Antibody design against a 3D domain-containing protein from Chloroflexota

Target, a 3D domain-containing protein from Chloroflexota: MQDPVNEVLSYGTRLVYRTVDTPDGPREYWRKLRMYATSYHPAALGGDDVTATGARLTKGIVAINPRIVPYGTVLYVEGYGEGLAADTGGPRSTPYWIDLGYDDDNYRRWSRYVDVYLLAPPPENIPLLLP

Starting antibody Fv, numbered sequentially along each chain: VH: EVQLQQSGAELVKPGASVKLSCTASGFTFPVGILHWVKQRPEQGLEWIGRIRFSKGETKYDPKFQGKATITADTSSNTAYLQLSSLTSEDTAVYYCARSSKNGYWGQGTTLTVSS VL: DIVLTQSQKFMSTSVGDRVSVTCKASQNVDNVLAWYQQKPGQSPKALIYSASNYASGVPDRFTGSGSGTDFTLTISNVQSEDLAEYFCQQTNSLPYTFGGGTKLEIK

All structures and binding outcomes here are model predictions, not measurements.

1. Do heavy R to K at position 50 and light S to D at position 50 improve predicted binding? Result: No, a large regression. Heavy R50 hydrogen-bonds to the target G46 backbone, which the shorter lysine only grazes. Light D50 rests against target A44, but light N31 loses target Y107. The starting design remains the template.

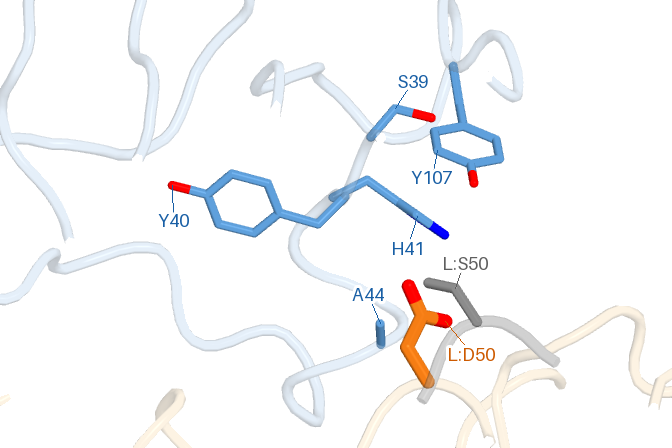
Light S to D at position 50 near target S39, A44 and Y107, with the old side chain gray, the new one orange and target residues blue. Here and below, any dashes link polar atoms that lie close in one sampled model; the discussion ignores those that don't recur across predictions.

2. How would you describe the impact of heavy I to A at position 33, light V to F at position 32 and light T to F at position 91? Result: Positive, the model predicts. The pose shifts. Light V32 touches only target A43, whereas F32 reaches Y40, H41, A44 and Y107. Light F91 gives up a hydrogen bond to target A43 and lies against A44 and G46. Heavy A33 stays against target G47 and D48, while the backbone bond to D48 passes to heavy G32. Broader aromatic packing may help, though no replacement is isolated. This mutant becomes the template.

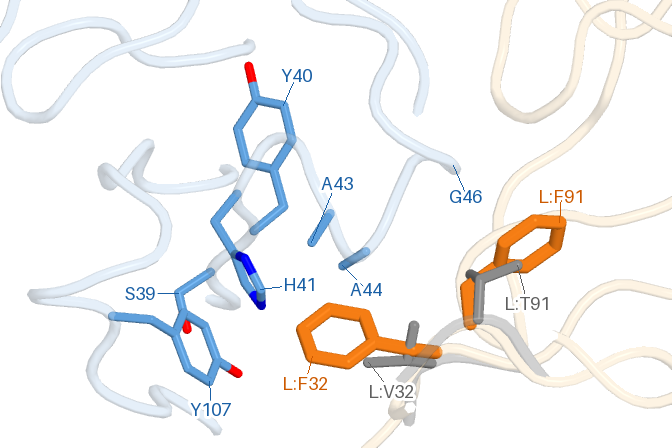
Light V to F at position 32 and T to F at position 91 near target H41, A44, G46 and Y107, with the old binder laid onto the new pose.

3. Characterise the binding outcome of heavy A to I at position 33 with light F to M at position 91. Result: Greatly impaired predicted binding. Light M91 trades target A44 for L45. Heavy I33 touches the same residues as alanine, but heavy G32 and H35 lose their bonds to target D48 and G46, perhaps because the branched side chain crowds this loop. The template stands.

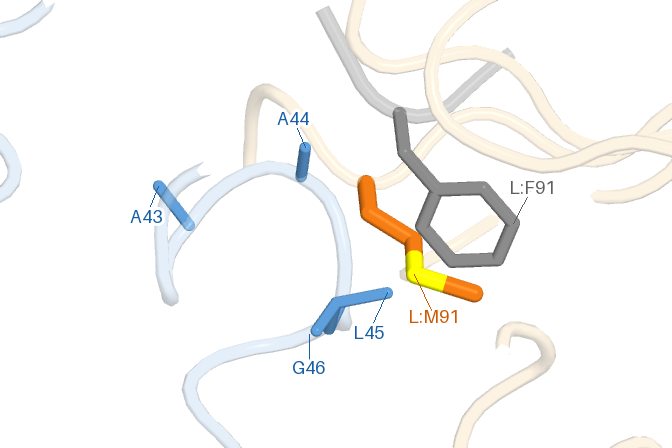
Light F to M at position 91 near target A44, L45 and G46.

4. Do heavy F to H at position 29, heavy F to P at position 53 and light S to T at position 52 improve predicted binding? Result: No, a large regression. Heavy H29 keeps phenylalanine's packing against target T53 and G54 and adds hydrogen bonds to the A52 and G54 backbone. Heavy position 53 has no lasting contact either way, and light position 52 loses only a faint touch on target P91. These contacts do not explain the decline. The template is kept.

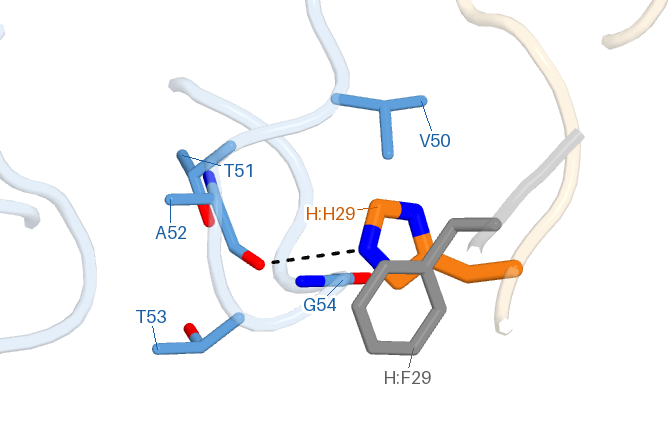
Heavy F to H at position 29 near target A52, T53 and G54.

5. How would you describe the impact of heavy K to L at position 101 and light Y to H at position 54? Result: Strongly negative, most likely. The model cannot place this mutant reliably. In the template, heavy K101 forms a salt bridge with target D87, and light Y54 lies against target P91 and R92. Leucine cannot pair with an acid and histidine offers a smaller ring, so either could contribute. Neither is kept.

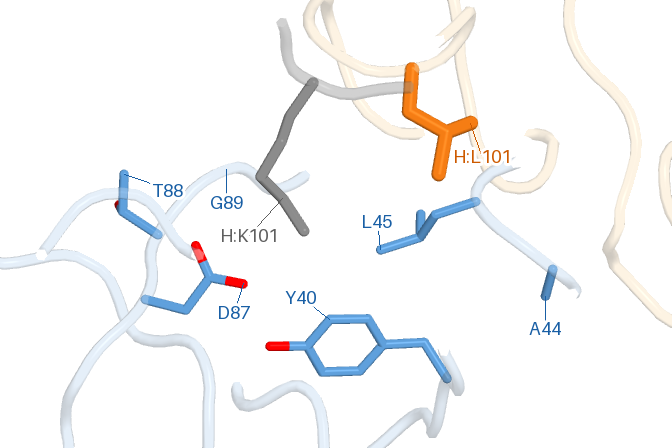
Heavy K to L at position 101 near target Y40, D87 and T88, with the mutant laid onto the earlier design's pose.

6. Characterise the binding outcome of heavy F to H at position 29 with heavy S to I at position 99. Result: Improved predicted binding. Heavy H29 again bonds to the target A52 and G54 backbone, which phenylalanine's ring cannot do. Heavy I99 gives up serine's hydrogen bond to target L45 and only brushes the target, but heavy K101 gains contact with target Y40 and a salt bridge to D99. Histidine evidently can suit position 29, though the credit cannot be divided. This mutant becomes the template.

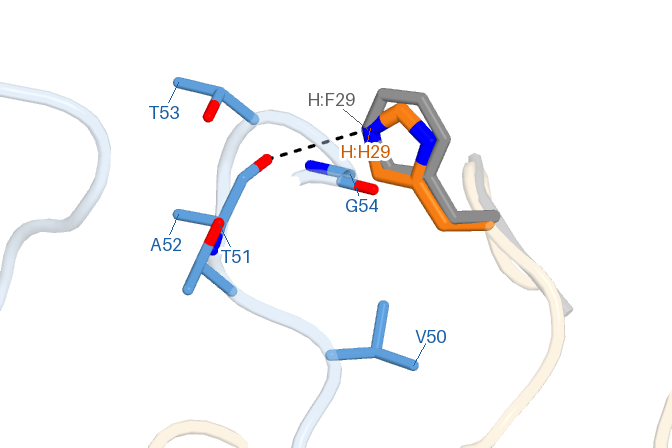
Heavy F to H at position 29 beside target A52, T53 and G54.

7. Do heavy I to L at position 99, light Y to L at position 49 and light Y to D at position 96 improve predicted binding? Result: No, a large regression. None of the new residues holds a lasting contact. Light Y49, in the framework, loses its hydrogen bond to the target G90 backbone. Light position 96 loses its bond to target A43 and its packing against G46. The shorter side chains probably cannot span these gaps. The template stands.

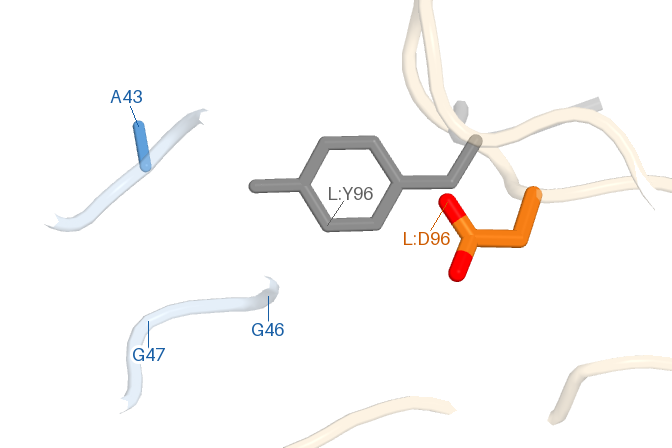
Light Y to D at position 96 near target A43, G46 and G47.

8. How would you describe the impact of heavy P to I at position 30 and heavy S to D at position 54? Result: Strongly negative, the model predicts. Heavy position 30 only grazes target V50 either way. Heavy D54 puts a negative charge near target D49, where serine is neutral, so repulsion is a plausible cause. Heavy K101 also loses target D87 and T88. The template is kept.

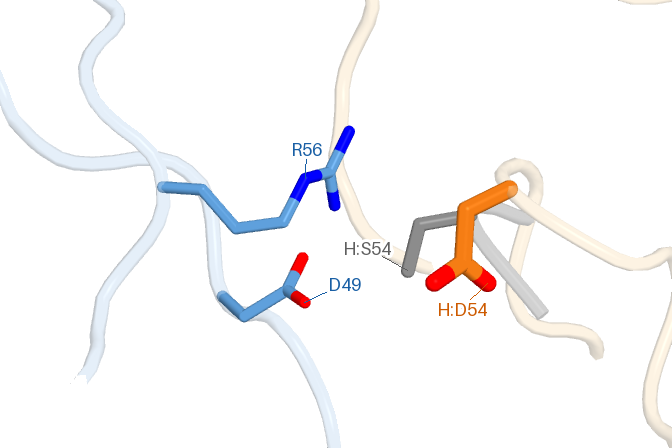
Heavy S to D at position 54 near target D49 and R56.

9. Characterise the binding outcome of heavy R to K at position 52, heavy K to D at position 101 and light Y to N at position 96. Result: Greatly impaired predicted binding. No dependable placement emerges. In the template, heavy R52 engages target G47 and D104, light Y96 engages A43 and G46, and heavy K101 pairs with D87 and D99. Aspartate would probably repel those last acids, though all the replacements alter working contacts. None is kept.

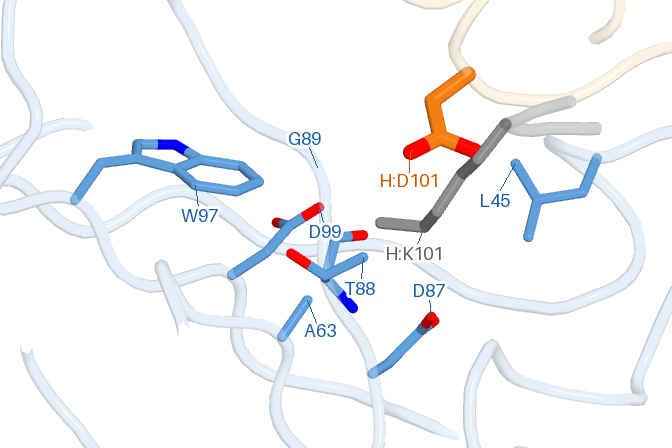
Heavy K to D at position 101 near target D87, T88 and D99.

10. Do heavy R to I at position 98 and light Y to L at position 49 improve predicted binding? Result: No, a large regression. The salt bridge from heavy R98 to target D48 disappears, as does the bond from light Y49 to target G90. Purely hydrophobic side chains can supply neither, and a new bond from light N53 to G90 apparently does not compensate. The template stands.

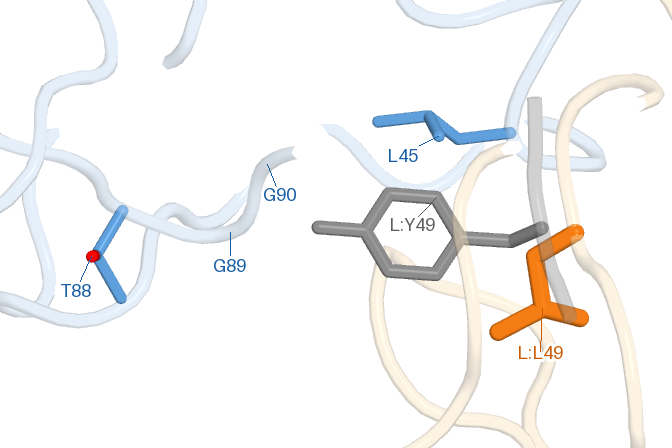
Light Y to L at position 49 near target T88, G89 and G90.

11. How would you describe the impact of heavy I to N at position 99, heavy K to Y at position 101 and light F to Q at position 32? Result: Negative, most likely. Heavy N99 settles against target L45, and heavy Y101 against T88 and G89, but lysine's salt bridges to D87 and D99 are gone. Light Q32 keeps target A44 and loses H41 and Y107. The new packing seems a poor exchange for the charge and the light-chain ring. The template is kept.

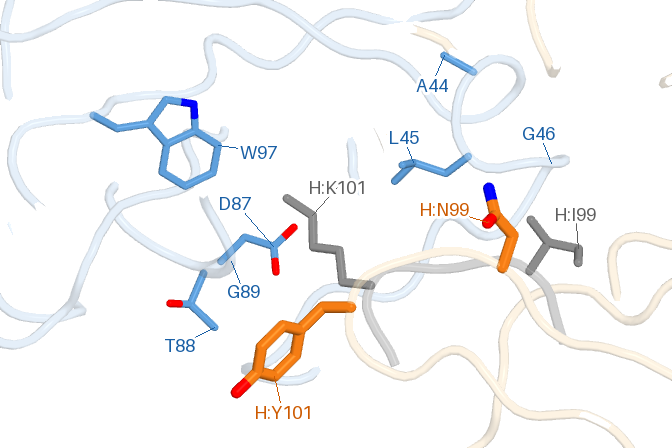
Heavy K to Y at position 101 and I to N at position 99 near target L45, D87, T88 and G89.

12. Characterise the binding outcome of heavy F to P at position 53 with light F to L at position 91. Result: Improved predicted binding. Heavy position 53 still makes no lasting contact. Light L91 keeps target A44 but releases G46. Heavy K101 gains target L45, while salt bridges to target D99 and D104 are lost. The contacts do not readily explain the gain; leucine may fit better, or proline may stiffen its loop. This mutant becomes the template.

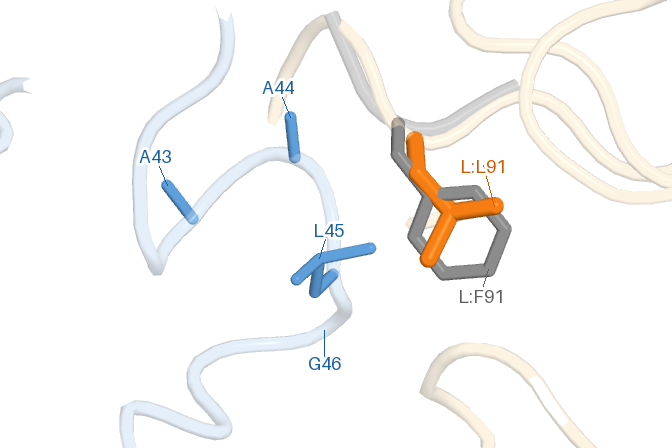
Light F to L at position 91 near target A44, L45 and G46.

13. Do light F to I at position 32 and light Y to H at position 49 improve predicted binding? Result: No, a large regression. Like glutamine, light I32 keeps target A44 but misses H41 and Y107, suggesting that hydrophobicity without a ring's reach is not enough. Light H49 fails to reproduce tyrosine's bond to target G90, and heavy H29 loses its backbone bonds. The template stands.

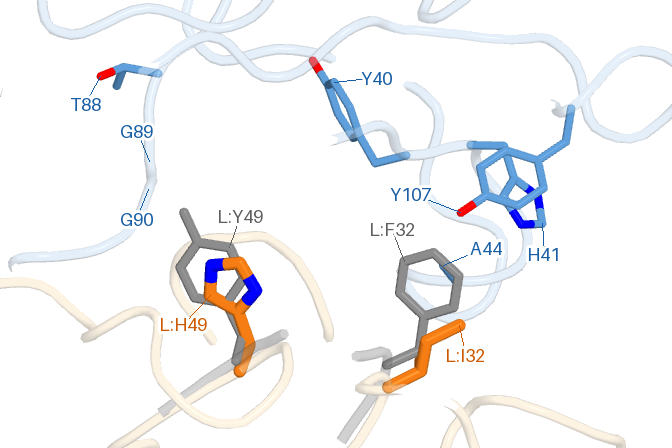
Light F to I at position 32 and Y to H at position 49 near target H41, A44, G90 and Y107.

14. How would you describe the impact of heavy H to K at position 35 and light L to E at position 91? Result: Strongly negative, the model predicts. Heavy H35 lies against target G46 and bonds to its backbone, while lysine finds no stable partner. Light E91 merely skims target A43 and A44, whose methyl groups offer a charge nothing to pair with. Both charges probably suit this small, neutral patch poorly. Neither is kept.

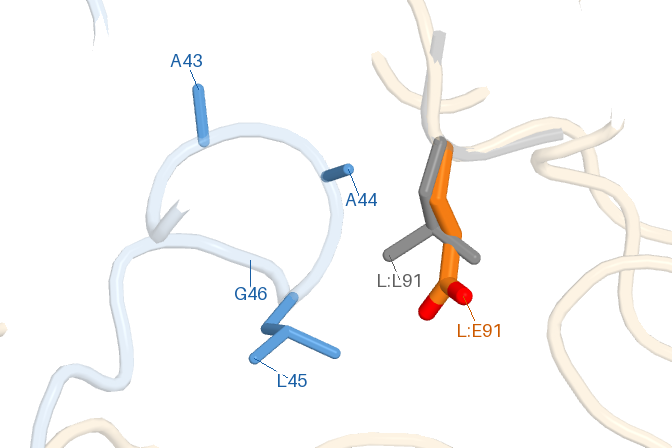
Light L to E at position 91 near target A43, A44 and G46.

15. Characterise the binding outcome of heavy R to Q at position 52 with heavy K to I at position 55. Result: Impaired predicted binding. Heavy Q52 stays against target G47 and adds a bond to its backbone, while heavy I55 loses lysine's faint contact with target D49. Contacts alone do not explain the decline, but removing positive charge near an acidic loop may. The template is kept.

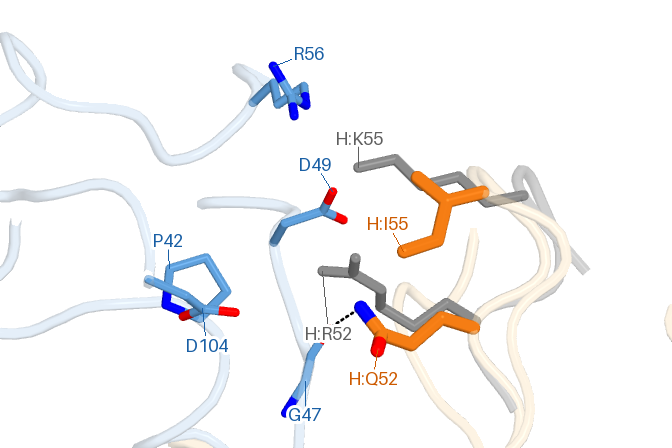
Heavy R to Q at position 52 and K to I at position 55 near target G47, D49 and D104.

The best design is mutant 12, predicted to bind far better than the start, with a confidently modelled interface. It carries heavy H29, A33, P53 and I99, and light F32 and L91.

Final sequence: VH: EVQLQQSGAELVKPGASVKLSCTASGFTHPVGALHWVKQRPEQGLEWIGRIRPSKGETKYDPKFQGKATITADTSSNTAYLQLSSLTSEDTAVYYCARISKNGYWGQGTTLTVSS VL: DIVLTQSQKFMSTSVGDRVSVTCKASQNVDNFLAWYQQKPGQSPKALIYSASNYASGVPDRFTGSGSGTDFTLTISNVQSEDLAEYFCQQLNSLPYTFGGGTKLEIK

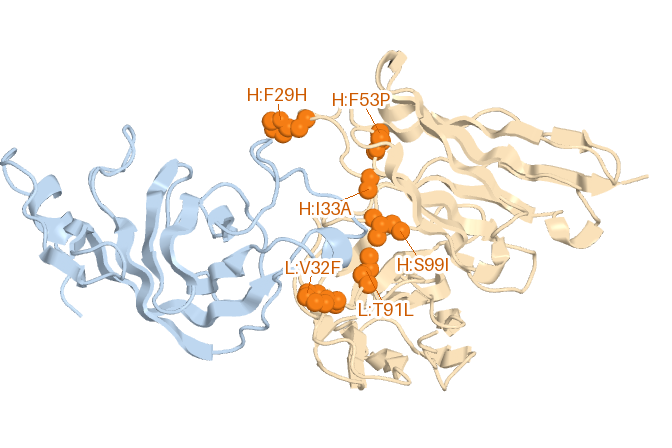
The final complex, with the target pale blue, the binder pale orange and side chains that differ from the start as orange spheres.

What does this target want? Since replacements always come in groups, each preference is an inference. The predictions favor positive charge facing its acids: heavy R98 at target D48, heavy K101 at D87, and heavy R52 and K55 near the G47 to D49 loop. They favor hydrogen-bond donors long enough to reach its exposed backbone: heavy H29 at target A52 and G54, heavy H35 at G46, light Y96 at A43 and light Y49 at G90. For packing, they favor an aromatic ring at light 32 spanning target H41, A44 and Y107, light Y54 against P91 and R92, leucine or phenylalanine at light 91 against A44, and a small residue at heavy 33. They disfavor acids at heavy 54 and 101, new charges beside target A44 and G46, and shorter substitutes for the contacting light-chain aromatics at 32, 49, 54 and 96.